# Designing a minibinder against a four helix bundle protein

Target sequence: MNYNLPSHLSDLPVYRKAMDIITLSRSISTYLNHDLSYLNSDGSEDNDIYFSGDIVQQSTNLAPEIINAERERYSEKKHQHLESLERLTSKLYSNCRRLERSKSNGKDFLPILKDELKKFKTLQRNWMMTL

Starting binder: SNPLTKAVVKGARILLEKYPGPAGQRVIEVAIEAMYIVRGSNSPEELLEAFKEKVGDEEVKREFYEILVEILQ

Co-folded model of the target and the binder:
Amino acid sequence: MNYNLPSHLSDLPVYRKAMDIITLSRSISTYLNHDLSYLNSDGSEDNDIYFSGDIVQQSTNLAPEIINAERERYSEKKHQHLESLERLTSKLYSNCRRLERSKSNGKDFLPILKDELKKFKTLQRNWMMTL
Amino acid sequence: SNPLTKAVVKGARILLEKYPGPAGQRVIEVAIEAMYIVRGSNSPEELLEAFKEKVGDEEVKREFYEILVEILQ
């Protein structure tokens, strides 16, 4: 995030937690990929490598949806960004559950990311009530 | 699942209860660093010795080390 953000966004708990989740997702995915990049015995890729990449991409998109919701004047378009944010959060949580079944020892970190996502959901609800 | 990995994760969860917000990011970074040490460790003693060398003066690392000692006893 290289923008000069308005100060109220940088202090917003839901935004700060989204940034924590990006950092955590990147760190966990990097560790998982050490084990998941090896091919299966039949020469195919381990499909969990794609879910490992997905948690990074989904977490990266959380902050933009928060910013877009804050900027949007019109209730319908603001609501669309909030719905997108909720879908991203749910997909991220689901992918964490899938990755908990992976062959990587890094899978044991996924409960931590899930706990952070639960906290994020609470912060989302509290923030939405102010919009 | 590797018992050393589980100890690192358990230690991280304990410290995250103590360090909310930005300090919690540091707990995760330290835990991941410890996980990389686990890859080269064959025993609790090896993990603790290698991690202790990296502690220095940093409070999060020191507390994490102390928690790992308790878990791995």
């Amino acid at each position: 995030m290289n923008y000069n953000l308005p100060s109220h966004l940088s202090d917003l708990p839901v935004y700060r937690k989204a940034m924590d989740i990006i950092t955590l997702s990147r760190s966990i995915s990097t560790y998982l990929n050490h084990d998941l990049s090896y091919l299966n015995s039949d020469g195919s890729e381990d499909n969990d490598i794609y879910f490992s990449g997905d948690i990074v991409q989904q977490s990266t998109n959380l902050a933009p949806e928060i910013i877009n919701a804050e900027r949007e004047r019109y209730s319908e378009k603001k609501h669309q960004h909030l719905e997108s944010l909720e879908r991203l959060t749910s997909k991220l949580y689901s992918n964490c559950r899938r990755l908990e079944r992976s062959k990587s020892n890094g899978k044991d970190f996924l409960p931590i990311l899930k706990d952070e996502l639960k906290k994020f959901k609470t912060l989302q609800r509290n923030w939405m009530m102010t919009l | 699942s590797n018992p050393l990995t589980k100890a690192v994760v358990k230690g991280a969860r304990i410290l995250l209860e103590k360090y909310p917000g930005p300090a919690g990011q540091r707990v995760i970074e330290v835990a991941i660093e410890a996980m990389y040490i686990v890859r080269g460790s064959n025993s609790p003693e090896e993990l603790l010795e290698a991690f202790k060398e990296k502690v220095g003066d940093e409070e999060v690392k020191r507390e994490f080390y102390e928690i790992l000692v308790e878990i791995l006893q």

All structures and outcomes here come from comparing computer-predicted interfaces, not from measurement.

## Candidate 1

What happens on mutating the binder's tyrosine 36 to arginine?

Result: The calculation disfavors it. Tyr36, in helix 2, grazes the target's Thr30, Tyr31 and His34, whereas arginine brushes only Tyr31. The binder shifts, and its Ser1 loses a hydrogen bond to target Asp108.

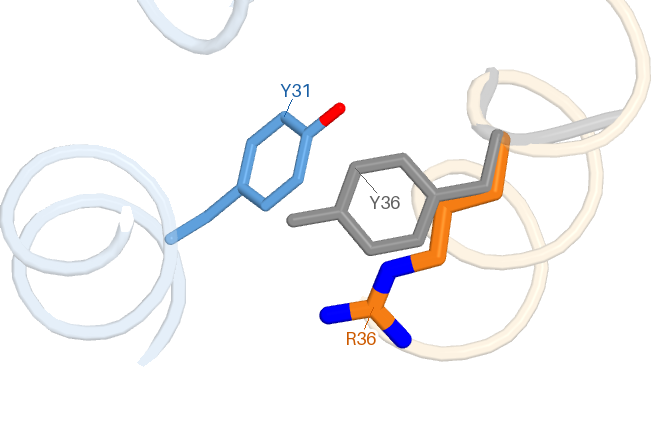
Tyrosine 36 to arginine near target Tyr31, poses overlaid, with the old side chain gray, the new one orange and target residues blue. The close-ups each come from a single predicted structure, whose polar contacts are dashed; only those that persist from model to model count as bonds in the text.

## Candidate 2

How does changing the binder's tyrosine 36 to methionine compare?

Result: It is disfavored. Flexible, nonpolar methionine rests more fully against the target's Tyr31 and His34, so the contacts do not explain the setback.

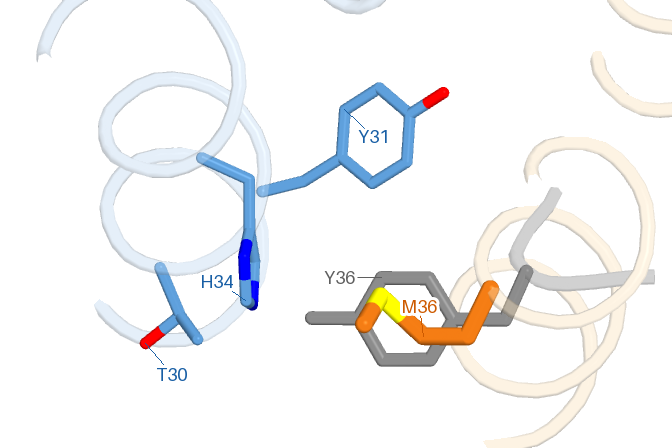
Tyrosine 36 to methionine, with target Thr30, Tyr31 and His34.

## Candidate 3

In binder helix 1, what follows from mutating arginine 13 to tyrosine?

Result: The calculation favors the baseline. Both residues lie against target Ile112, and tyrosine adds a hydrogen bond to its backbone. The salt bridge to target Asp115 disappears, however, suggesting that positive charge is worth more here.

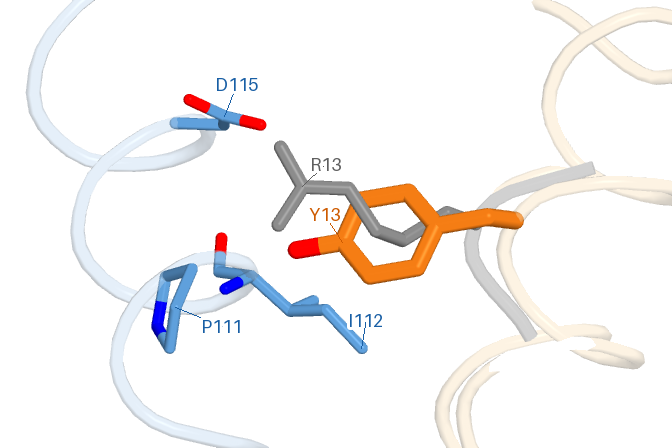
Arginine 13 to tyrosine, with target Pro111, Ile112 and Asp115.

## Candidate 4

What if binder helix 2 takes both methionine 35 to arginine and tyrosine 36 to phenylalanine?

Result: The pair is disfavored. Met35 lies against the target's Tyr31 and Phe109. Arginine keeps Phe109 but leaves Tyr31, forming a hydrogen bond with target Asn105 and a salt bridge with Asp108. Binder Phe36 meets Tyr31, and the pose moves. Neither mutation can be blamed individually.

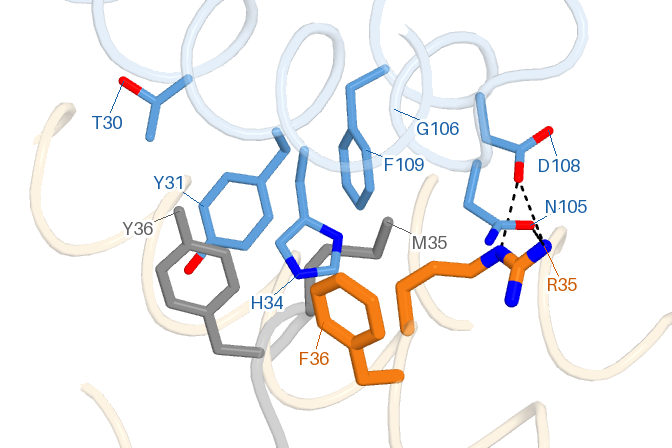
Methionine 35 to arginine and tyrosine 36 to phenylalanine, with target Tyr31, Asn105, Asp108 and Phe109.

## Candidate 5

What does mutating valine 9 to asparagine do in binder helix 1?

Result: This candidate is disfavored. Valine nestles against the target's Asp108, Phe109 and Ile112. In a shifted pose, asparagine trades these for contact with target Asn105, including a backbone hydrogen bond. A polar amide probably suits this largely greasy patch poorly.

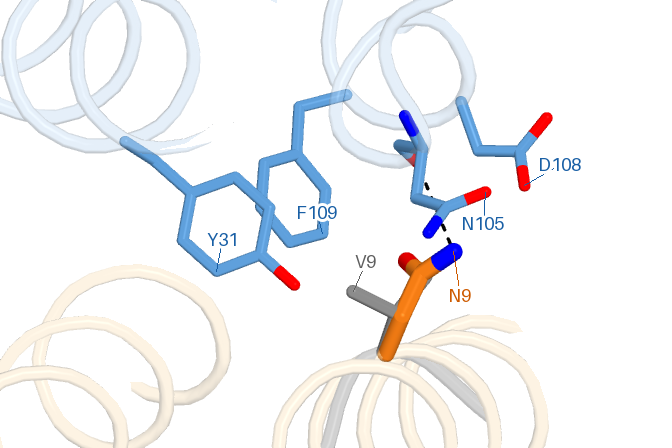
Valine 9 to asparagine, poses overlaid, with target Asn105, Asp108 and Phe109.

## Candidate 6

How does the binder respond to mutating arginine 39 to histidine?

Result: The calculation disfavors the swap. Arg39, in helix 2, touches the target's Tyr31 and His34 and pairs with its Asp35. Shorter and mostly neutral, histidine offers just a hydrogen bond to Tyr31 as the binder moves. Lost reach and charge may both matter.

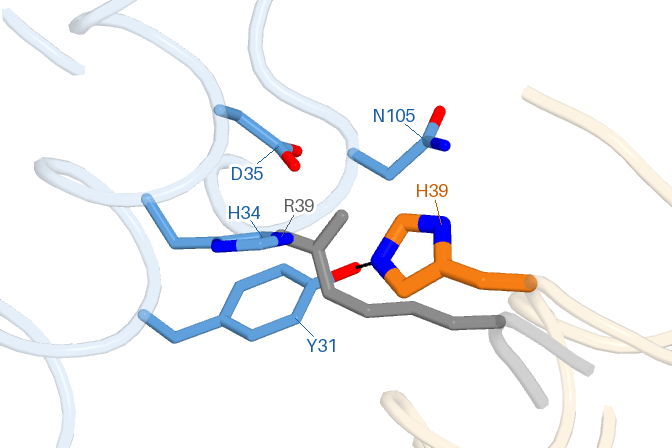
Arginine 39 to histidine, with target Tyr31, His34 and Asp35.

## Candidate 7

What comes of changing valine 8 to tyrosine in binder helix 1?

Result: Valine is favored. It sits against target Phe109, which tyrosine only skims. The larger ring apparently cannot settle into the same space.

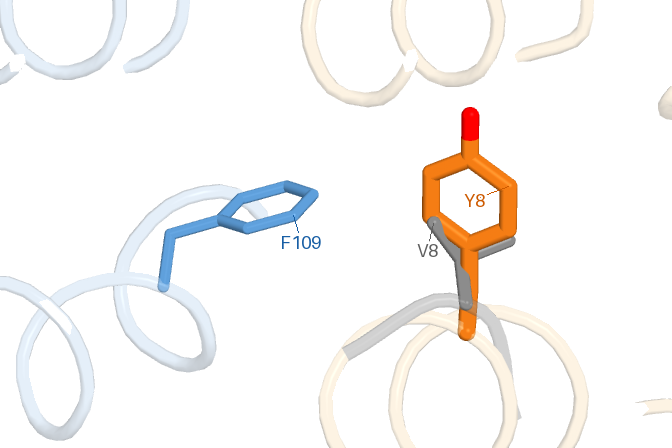
Valine 8 to tyrosine, with target Phe109.

## Candidate 8

What if the binder combines methionine 35 to asparagine with tyrosine 36 to methionine?

Result: The calculation favors the pair, which becomes the baseline. Asn35 preserves contact with the target's Tyr31 and Phe109 and adds a hydrogen bond to Tyr31, which Met36 also touches. The pose adjusts, bringing binder Ile28 onto target Ile112 and binder Ile32 onto Tyr31. Since Met36 alone was disfavored, Asn35 probably helps, although the two may depend on each other.

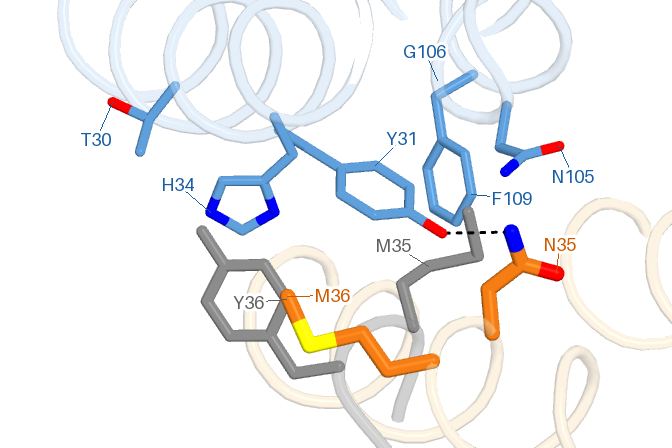
Methionine 35 to asparagine and tyrosine 36 to methionine, with target Tyr31, His34 and Phe109.

## Candidate 9

How does binder helix 2 fare with glutamine 25 to arginine plus asparagine 35 to leucine?

Result: The combination is strongly disfavored. In the baseline, Gln25 touches target Thr23 and Asn35 hydrogen-bonds to target Tyr31. The mutant has no reliably predicted placement, so its contacts cannot be read.

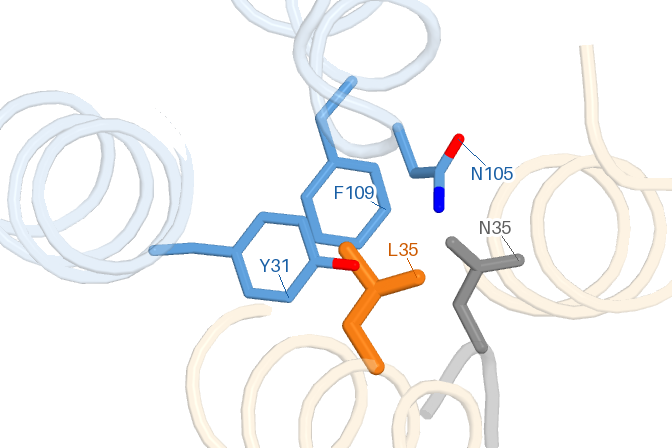
Asparagine 35 to leucine, with target Tyr31, Asn105 and Phe109.

## Candidate 10

What about the binder's asparagine 35 to leucine alone?

Result: It too is strongly disfavored, and again no dependable pose emerges, so this mutation suffices for the damage. Leucine cannot hydrogen-bond to target Tyr31, but the original methionine held a pose without that bond, so leucine's branched shape may also fit badly.

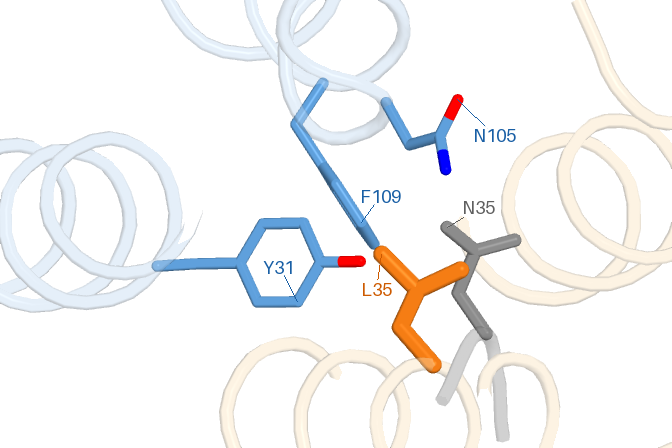
Asparagine 35 to leucine on its own, with target Tyr31, Asn105 and Phe109.

## Candidate 11

What is the effect of mutating threonine 5 to serine in binder helix 1?

Result: The calculation prefers threonine. Serine replaces packing against target Asp108 with a hydrogen bond, which seemingly does not make up for the missing methyl group.

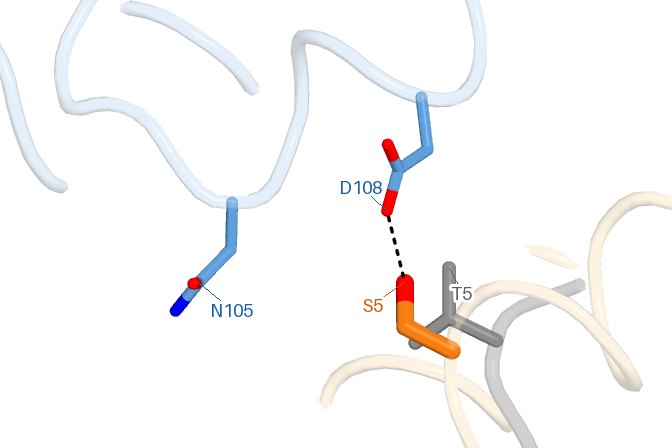
Threonine 5 to serine, with target Asn105 and Asp108.

## Candidate 12

Does changing isoleucine 28 to valine in binder helix 2 matter?

Result: It is neither favored nor disfavored, and Ile28 stays. The shorter valine retains target Leu24 but no longer reaches Ile112, a contact that appears dispensable.

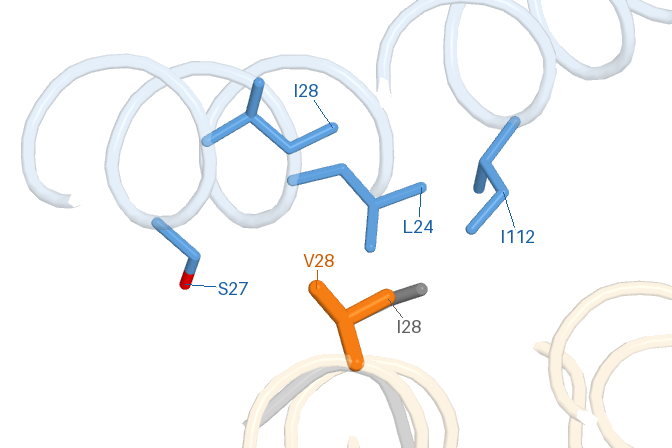
Isoleucine 28 to valine, with target Leu24 and Ile112.

## Candidate 13

What happens when binder helix 1 receives glutamate 17 to leucine?

Result: The mutation is disfavored. In this baseline, glutamate forms a salt bridge with target Lys119. Uncharged leucine finds no lasting partner, which probably accounts for the decline.

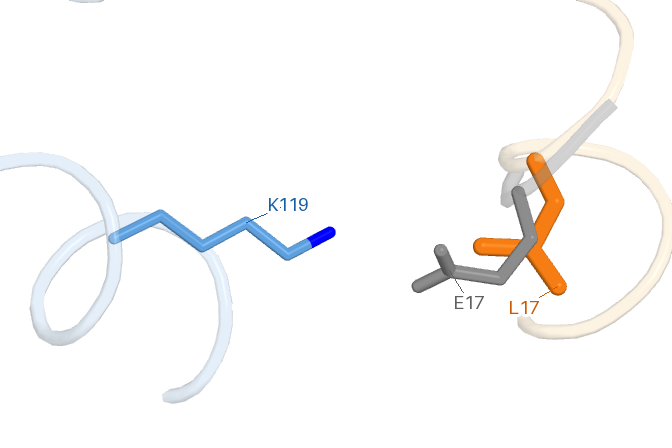
Glutamate 17 to leucine, with target Lys119.

## Candidate 14

How does isoleucine 32 to serine affect binder helix 2?

Result: The calculation strongly disfavors it. Isoleucine spans the target's Ser27, Tyr31 and Phe109, while small, polar serine reaches only Tyr31. The mutation likely hollows out the nonpolar center of the interface.

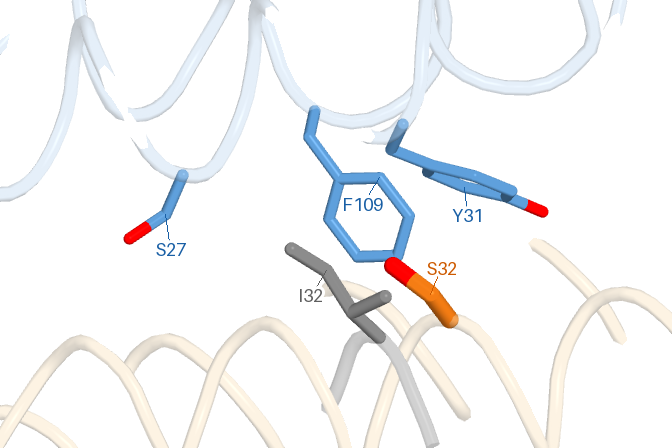
Isoleucine 32 to serine, with target Ser27, Tyr31 and Phe109.

## Candidate 15

What does the binder's valine 9 to asparagine do in the current baseline?

Result: This time it is strongly disfavored. Asparagine hydrogen-bonds to the target's Tyr31, Asp108 and Asn105 backbone and still touches Phe109, but loses Ile112. As the pose shifts, binder Arg13 parts from target Asp115 and binder Ile32 from Phe109. The new bonds seem to come at the expense of more valuable contacts.

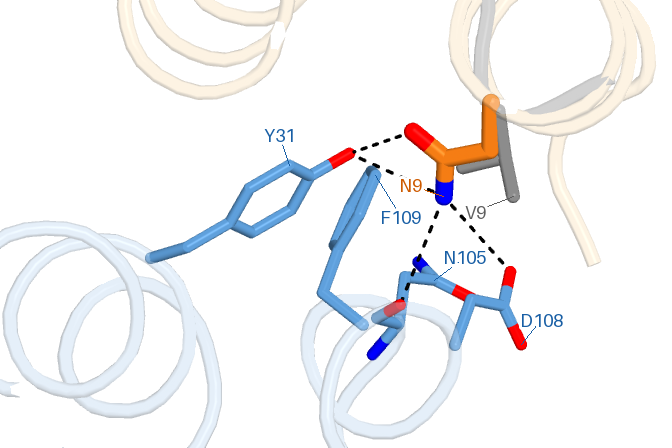
Valine 9 to asparagine, poses overlaid, with target Tyr31, Asn105, Asp108 and Phe109.

## Candidate 16

What if the binder takes valine 9 to glycine together with arginine 39 to asparagine?

Result: The calculation strongly disfavors the pair, and the docking position is uncertain. Glycine removes the side chain facing the target's Asp108, Phe109 and Ile112 and can destabilize helices. Asparagine lacks the charge that paired Arg39 with target Asp35. Either could be responsible.

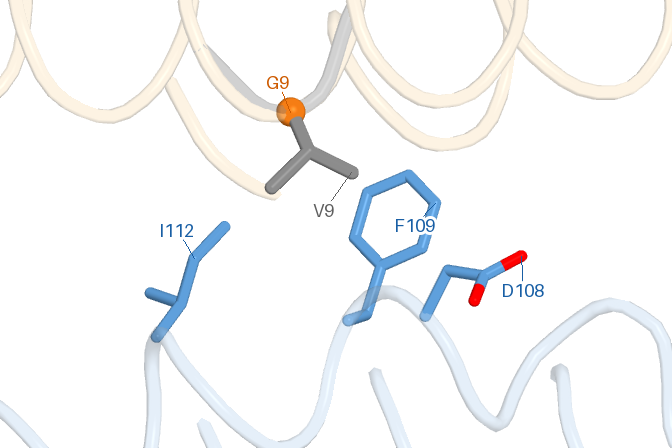
Valine 9 to glycine, laid onto the baseline pose, with target Asp108, Phe109 and Ile112.

## Candidate 17

How does mutating the binder's valine 9 to alanine turn out?

Result: Alanine is favored and joins the baseline. It gives up target Ile112 but keeps Asp108 and Phe109. The binder resettles, with its Thr5 and Val8 meeting Phe109 and its Lys6 forming a salt bridge to Asp108. A small, nonpolar, helix-friendly residue may let helix 1 seat better.

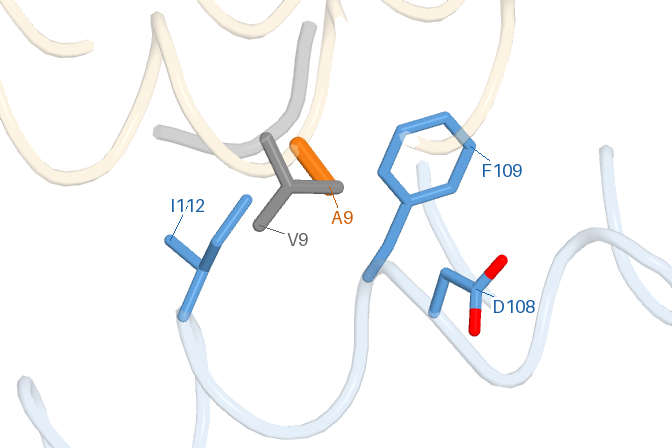
Valine 9 to alanine, with target Asp108, Phe109 and Ile112.

## Candidate 18

What follows from changing the binder's glutamine 25 to valine?

Result: The calculation favors valine, which is carried forward. Glutamine here hydrogen-bonds to the target's Thr23 and Asp20 backbone, whereas valine fits against Asp20, Thr23 and Leu24. Binder Glu29 also loses hydrogen bonds, while the backbone of binder Pro20 gains one to target Lys17. Compact nonpolar packing appears to outweigh the polar losses.

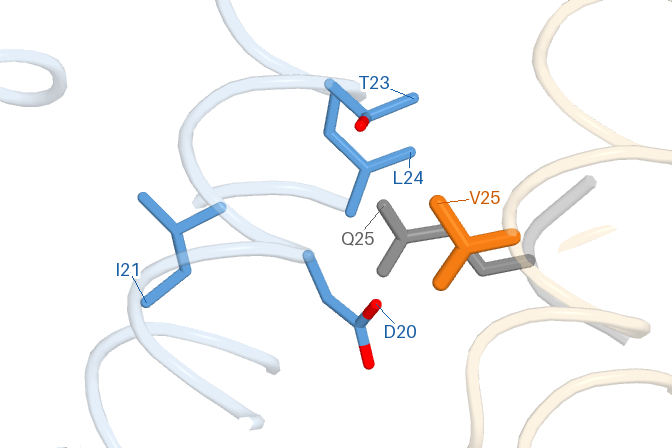
Glutamine 25 to valine, with target Asp20, Thr23 and Leu24.

## Candidate 19

What is the effect of mutating the binder's methionine 36 to glutamine?

Result: The calculation has no clear preference, so Met36 remains. Methionine covers the target's Thr30, Tyr31 and His34, and glutamine only Tyr31, suggesting that the other two contacts add little.

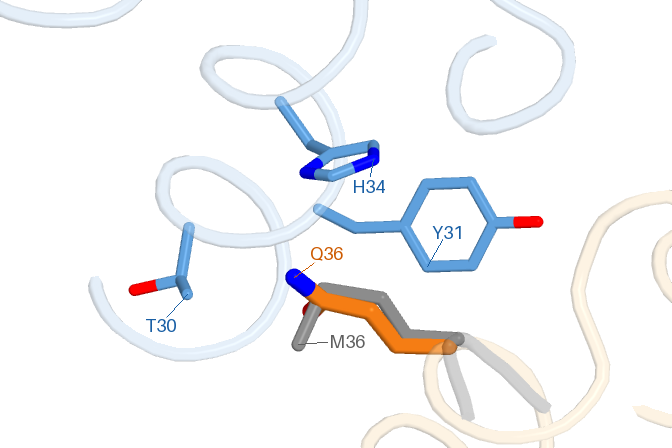
Methionine 36 to glutamine, with target Thr30, Tyr31 and His34.

## The best design overall

Candidate 18 is the best design, strongly favored over the start and with a confidently predicted interface. It carries Ala9, Val25, Asn35 and Met36.

Final binder: SNPLTKAVAKGARILLEKYPGPAGVRVIEVAIEANMIVRGSNSPEELLEAFKEKVGDEEVKREFYEILVEILQ

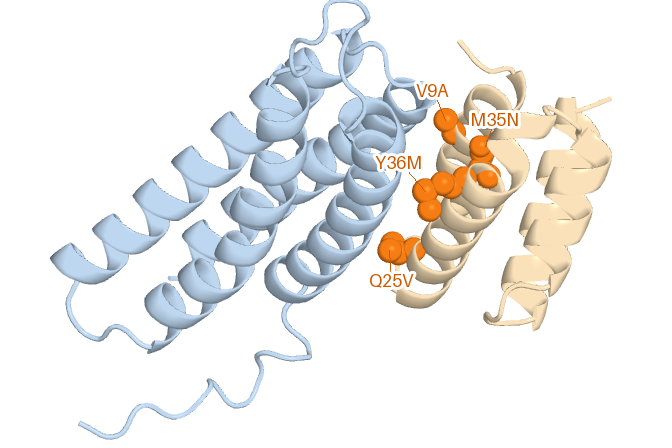
The final complex, with the target pale blue, the binder pale orange and the mutated side chains as orange spheres.

## What this target wants from a binder

The predictions favor nonpolar packing around the target's Tyr31 and Phe109, supplied by binder Ile32, Val8, Thr5 and a small Ala9. Beside these, they favor binder Asn35, which hydrogen-bonds to Tyr31, paired with methionine or glutamine at 36. Near target Leu24, compact nonpolar residues suit: valine at binder position 25, and isoleucine or valine at 28.

Around this center, the predictions favor keeping charged binder residues: Arg13 opposite target Asp115, Arg39 near target His34 and Asp35, and Glu17, although its salt bridge to target Lys119 is absent from the final model.

In the binder, the calculation argues against serine at 5 or 32, tyrosine at 8, asparagine at 9 and leucine at 35. Extra hydrogen bonds are not predicted to help when they displace good packing or a salt bridge.